Scientist: The binder covers a surface of the sulfurtransferase subunit TusB, from Halomonadaceae, made of the C-terminal strand, neighbouring helices and some loops.

The target is: MLHILNKPPHSDAAVQMLNALSNGDSVVLIEDGVQAALYPEWQGWATSAASIFMLAEDAISRGIHSIAITHGLPLIEMDGFVALTEQHEQIISWY

The starting minibinder is: GAEEVIELIKKEGFRVHSIYFFFLKKGDYQLLILMFNPENREARVIRVSSKEEGERVIDEIAKIQPSEVVRYSVEEKGKTRRLKLN

Folding the sequences together gives this model.
């Protein structure tokens, strides 16, 4: 399953998403969700259940791209996001 | 296309969450419309590869969701531009 999250890491939406993750899931953080780069200790970064990515375009527009790189946090380009939407049968939005 | 987006909004209660448009590495236009159903969090992704159809889809969405925050991304060498419709 592909999860899309547009809320910050401490939001109710982010907590609910983490509780719903299953092995083989993917997560793309968009909009305010890329604020997770400011919290490298966020529980989501430590999960082994799913591959979690920040949309690079949103990280750039919000001024946190270099922070994500400095902390070694995963970024995905728009081409990669499209590929994830093709690889998963179900997509859920957390907002 | 536009008909699918309109049907999801009107008949199934989906809302447009985000609109991304960009050029693939080979230069092809791509519009990605992220939609969700607020009743059950179900999401749909509608892909449009024609610029003419993409502009038509954006115009139809603006008629239905004029006051919602809808994001455009203009991908020119990795740049993203955030826009609201209306």
């Amino acid at each position: 399953m592909l999860h899309i999250l547009n809320k910050p890491p401490h939001s109710d939406a982010a907590v609910q998403m983490l509780n719903a993750l299953s092995n083989g899931d993917s997560v793309v953080l968009i909009e305010d969700g890329v604020q997770a780069a400011l919290y490298p200790e966020w529980q989501g970064w430590a999960t082994s259940a799913a591959s979690i990515f920040m949309l690079a375009e949103d990280a750039i527009s919000r001024g946190i791209h270099s922070i994500a790189i400095t902390h070694g946090l995963p970024l995905i380009e728009m081409d990669g996001f499209v590929a994830l939407t093709e690889q998963h049968e179900q997509i859920i939005s957390w907002y | 296309g536009a008909e699918e987006v309109i049907e999801l909004i009107k008949k199934e209660g989906f809302r447009v969450h985000s609109i991304y448009f960009f050029f693939l590495k080979k230069g092809d236009y791509q519009l990605l419309i992220l939609m969700f159903n607020p009743e059950n969090r179900e999401a749909r992704v509608i892909r449009v590869s024609s610029k003419e159809e993409g502009e038509r889809v954006i115009d139809e969405i603006a008629k239905i969701q004029p006051s919602e925050v809808v994001r455009y991304s203009v991908e020119e060498k990795g740049k993203t531009r955030r826009l609201k419709l209306n």

Colleague: All structures and outcomes here are computed, and none of these binders has been made or measured. Each variant is compared with the template, the best design so far.

Scientist: What does swapping the binder's Phe22 to Tyr do?

Colleague: It ranks about the same, so the template stays. Phe22, on the first strand, lies against the target's Met78 and Val82. Tyrosine keeps only Met78, and its hydroxyl brings no apparent benefit.

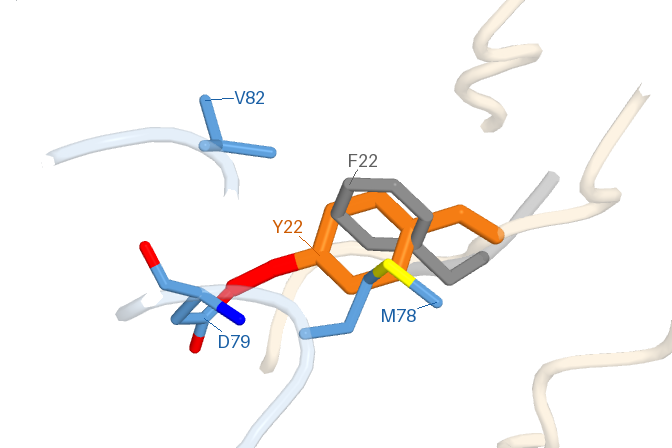
Phe22 to Tyr near target Met78, Asp79 and Val82, with the old side chain gray, the new one orange and target residues blue. The close-ups each come from a single predicted structure, whose polar contacts are dashed; the discussion ignores those that don't recur across predictions.

Scientist: And Tyr20 to His, on the same strand?

Colleague: That is predicted to bind worse. Tyrosine rests against the target's Leu55 and Met78 and hydrogen-bonds to Asp58. The smaller, more polar histidine may fill that space poorly, but its placement is too uncertain to tell.

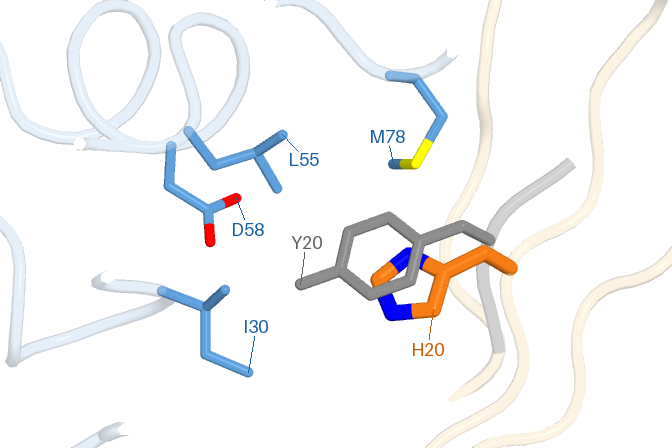
Tyr20 to His, with target Ile30, Leu55, Asp58 and Met78.

Scientist: How about Phe22 to Thr together with Arg82 to Lys?

Colleague: The ranking hardly moves. Threonine only grazes the target's Met78, so the ring seems dispensable in this pose. On the binder's fifth strand, lysine leaves a positive charge near the target's Arg62, just as arginine does.

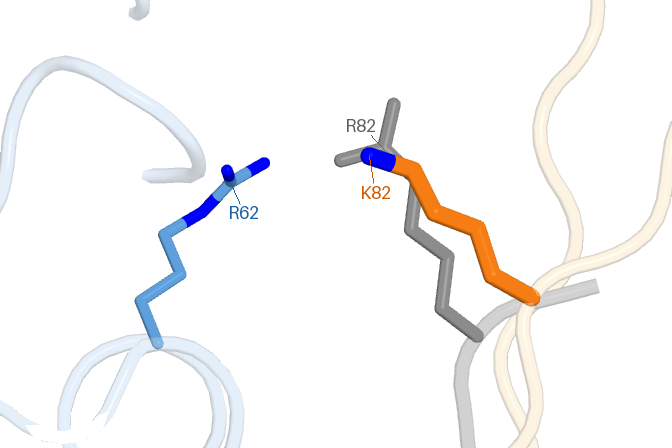
Arg82 to Lys, with target Arg62.

Scientist: What about Thr80 to Met, also on the fifth strand?

Colleague: No real change is predicted, and Thr80 stays. Both side chains lean on the target's Glu57, and the longer, greasier one finds no new partner.

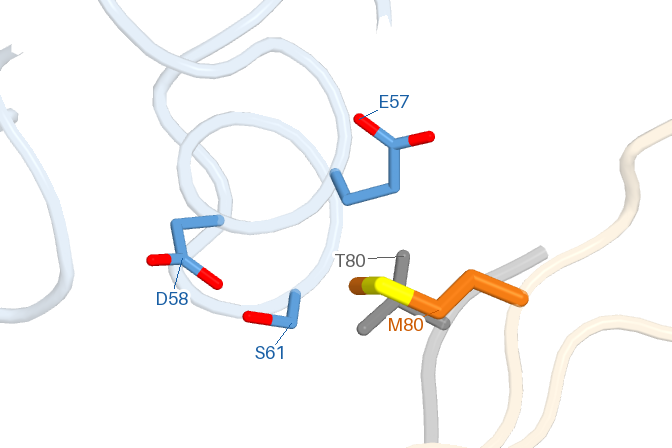
Thr80 to Met, with target Glu57, Asp58 and Ser61.

Scientist: And Arg71 to Lys, on the fourth strand?

Colleague: It ranks level with the template and is left behind. The charge is conserved, and neither residue makes lasting contact with the target.

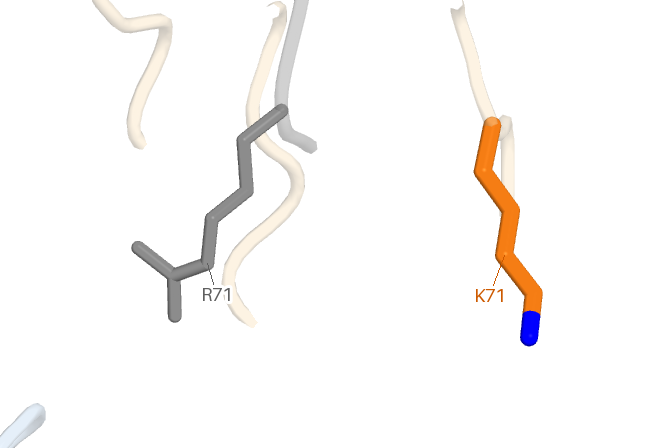
Arg71 to Lys, with the old binder overlaid on the new pose and no target residue close enough to draw.

Scientist: What happens with Met35 to Pro, on the second strand?

Colleague: A large predicted gain makes this the new template. Methionine has no stable partner, whereas proline sits against the target's Ser93, and the pose shifts. The binder's Tyr20 and Phe22 now meet Phe81, and its Gln30 hydrogen-bonds to Thr85. The binder gives up the contacts of its His17 with Asn6, Ser18 with Glu31 and Tyr20 with Leu55. Proline restricts the backbone, which may favor this new seating.

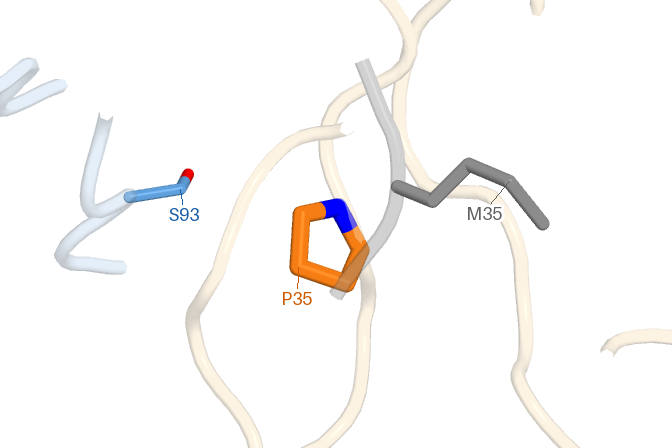
Met35 to Pro beside target Ser93, with the old binder overlaid on the new pose.

Scientist: What about Gln30 to Lys plus Phe36 to Lys?

Colleague: The pair is predicted to boost binding, and both swaps enter the template. On the second strand, Lys30 keeps glutamine's hydrogen bond to the target's Thr85, adds one to that residue's backbone and forms a salt bridge with Glu86. Lys36, in a loop, lies against the target's Tyr95 as phenylalanine did. The binder's Pro35 also gains a backbone hydrogen bond to Ser93. The salt bridge is a plausible cause, but neither swap can claim the credit alone.

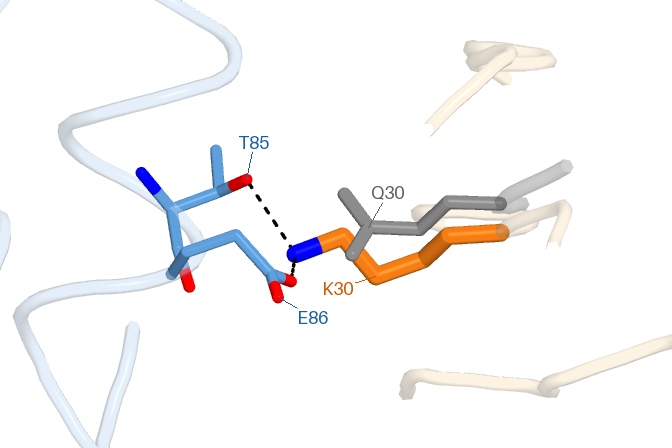
Gln30 to Lys, with target Thr85 and Glu86.

Scientist: And Phe22 to Ser?

Colleague: This ranks worse. Phenylalanine now touches the target's Phe81 and Val82, while serine reaches only Val82, and the binder's Lys30 loses its bond to the Thr85 backbone. Threonine was tolerated in the earlier paired variant, so the ring may matter more since the pose shifted, or serine may simply be too small.

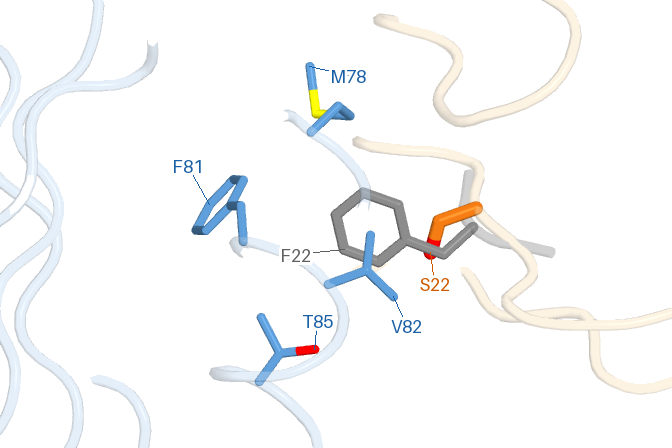
Phe22 to Ser, with target Met78, Phe81, Val82 and Thr85.

Scientist: How does Ser67 to Asp, in a loop, fare?

Colleague: It is predicted to bind better and joins the template. Neither residue holds on to the target, so local contacts don't explain it. Elsewhere, the binder's Leu34 meets Ser93, its Tyr72 hydrogen-bonds to Glu31 and its Val74 reaches Met78, which suggests an indirect effect.

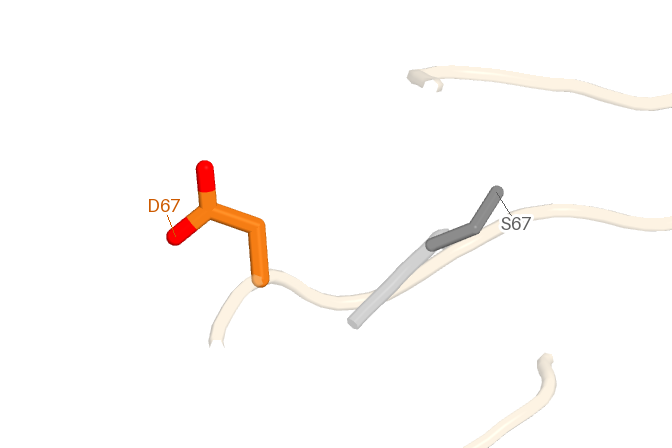
Ser67 to Asp, with the old binder overlaid on the new pose and no target residue within drawing range.

Scientist: What about Tyr20 to Ala with Lys36 to Leu?

Colleague: That brings a large predicted loss. Alanine gives up tyrosine's contact with the target's Phe81. Leucine stays against Tyr95 and adds a backbone hydrogen bond to it, but the binder's Pro35 no longer nestles against Ser93. Either swap could be responsible.

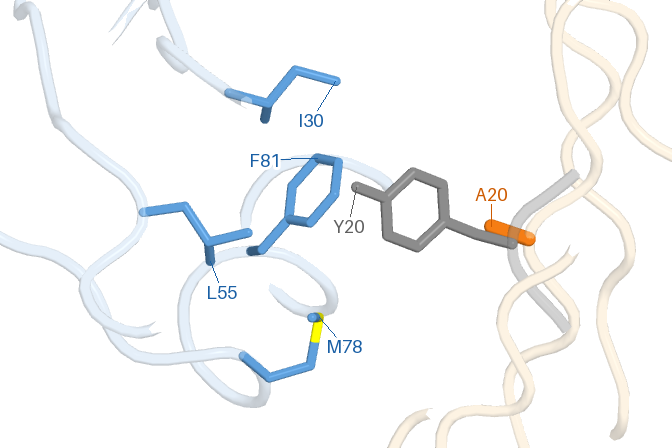
Tyr20 to Ala, with target Ile30, Leu55, Met78 and Phe81.

Scientist: And Pro35 to Ala?

Colleague: It ranks far worse. Proline both rests against the target's Ser93 and makes a backbone hydrogen bond to it, while alanine merely brushes Ser93 and Tyr95. The binder's Leu34 loses Ser93 too, and its Glu42 loses Ile92. Since methionine and alanine both trail proline, the ring's shape and rigidity probably matter.

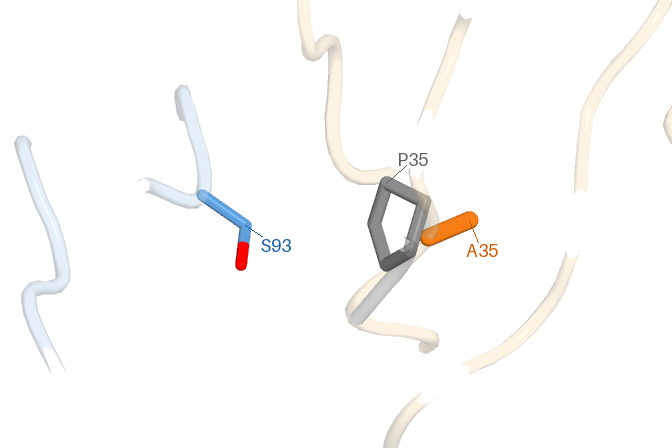
Pro35 to Ala, with target Ser93.

Scientist: What does Lys36 to Arg do?

Colleague: It is expected to hurt. Both residues are positive and both lie against the target's Tyr95, so the contacts offer no explanation. Charge alone is apparently not enough.

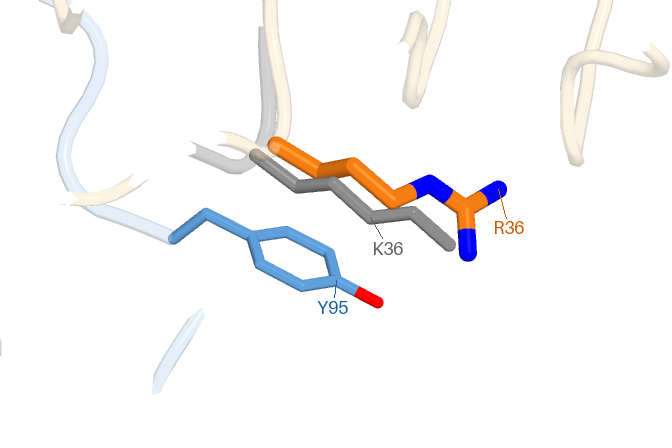
Lys36 to Arg, with target Tyr95.

Scientist: And Arg41 to Lys, in a loop?

Colleague: That is predicted to diminish binding. Lysine keeps the contacts with the target's Ile92 and Trp94 and the backbone pairing with Ser93, but loses the hydrogen bond to Gln16, perhaps for want of arginine's reach. The binder's Tyr72 and Val74 lose their partners too, and new salt bridges from its Arg82 to Glu57 and Asp58 don't compensate.

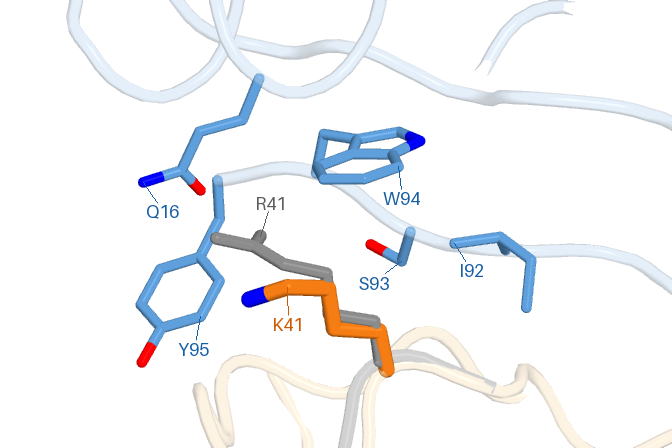
Arg41 to Lys, with target Gln16, Ile92, Ser93, Trp94 and Tyr95.

Scientist: How about His17 to Arg together with Ala43 to Ile?

Colleague: The variant is predicted to bind far worse. On the first strand, His17 hydrogen-bonds to the target's Ser93 and touches Tyr95, whereas arginine turns to Asn6 and a salt bridge with Glu31. In the loop, isoleucine keeps alanine's hold on the target's Ile91 and adds Ile4, Ile92 and Ser93. Meanwhile the binder's Leu32 loses Ile91, and its Leu34 loses Ile4 and Ser93. The added bulk may crowd those leucines out, though the two swaps can't be separated.

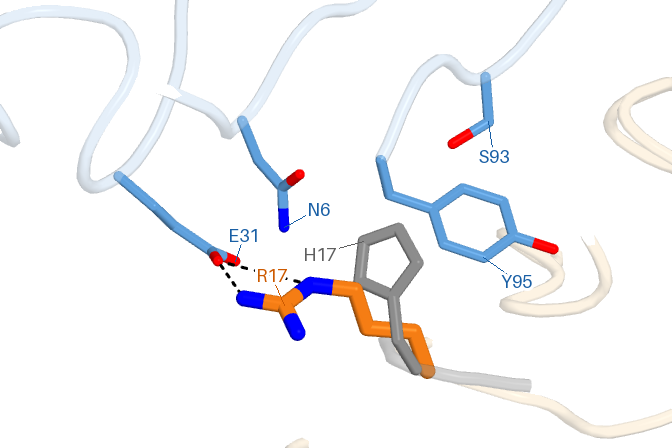
His17 to Arg, with target Asn6, Glu31, Ser93 and Tyr95.

Scientist: And Lys36 to Leu by itself?

Colleague: It ranks far worse. Leucine still touches the target's Tyr95, but the binder's His17 loses that ring, and hydrogen bonds from its Pro35 to Ser93 and its Tyr72 to Glu31 disappear. With arginine also falling short, lysine's slim, flexible chain may fit best. This swap could account for the loss in the earlier pair, leaving the cost of Tyr20 to Ala unknown.

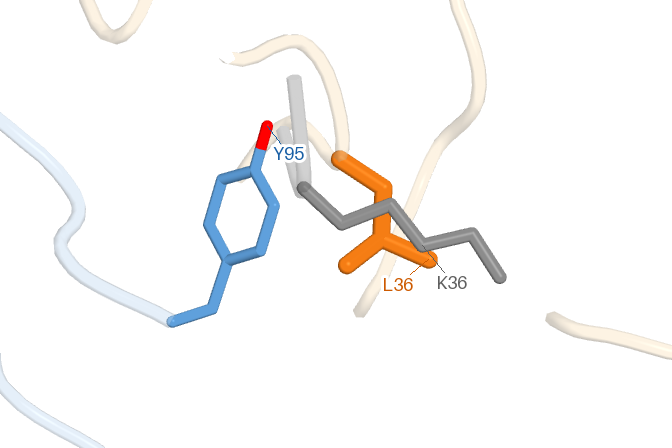
Lys36 to Leu, with target Tyr95.

Scientist: What about Gly78 to Val, on the fifth strand?

Colleague: It is a predicted loss. Glycine just skims the target's Met78, valine makes no lasting contact, and the binder's nearby Thr80 lets go of Glu57. A branched side chain may distort the backbone here.

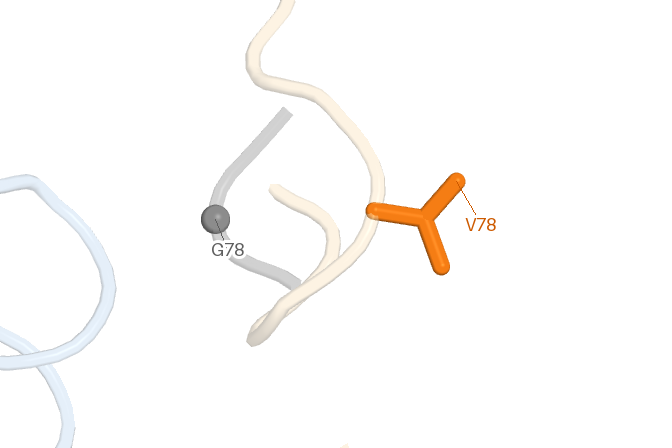
Gly78 to Val, with the old binder overlaid on the new pose and no target residue near enough to show.

Scientist: Which design comes out best overall?

Colleague: The one carrying Met35 to Pro, Gln30 to Lys, Phe36 to Lys and Ser67 to Asp. It ranks far better than the start, and its interface is predicted with confidence.

Its sequence is: GAEEVIELIKKEGFRVHSIYFFFLKKGDYKLLILPKNPENREARVIRVSSKEEGERVIDEIAKIQPDEVVRYSVEEKGKTRRLKLN

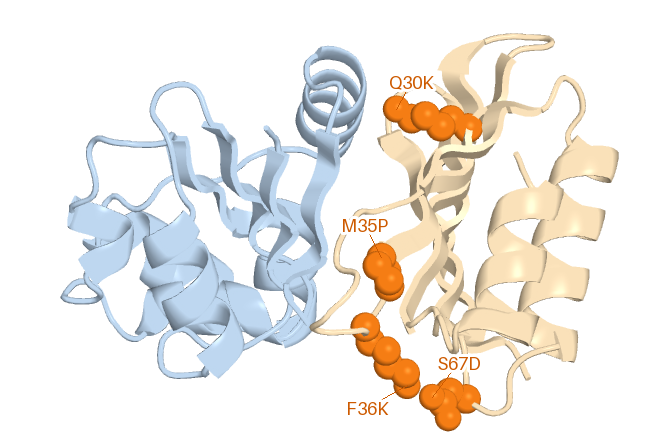
The final complex, with the target pale blue, the binder pale orange and side chains that differ from the start as orange spheres.

Scientist: So what does this target want from a binder?

Colleague: The predictions favor a close fit along its C-terminal end, from Ile91 to Tyr95. The binder supplies backbone pairing from Arg41 and Ala43, a rigid Pro35 against Ser93, His17 and Lys36 against Tyr95, and leucines at 32 and 34 against Ile91 and Ile4. Arginine at 41 also reaches the target's Gln16.

On the helical side, they favor aromatic rings at binder positions 20 and 22 against the target's Phe81, and positive Lys30 and Arg47 facing Glu86. Binder Asp67 and Gly78 seem to help indirectly.

They argue against losing the proline, against serine at 22 or histidine at 20, and against leucine or arginine at 36. Enlarging 17 and 43 together fares badly, and even a swap that preserves charge can carry a predicted cost at 36 or 41.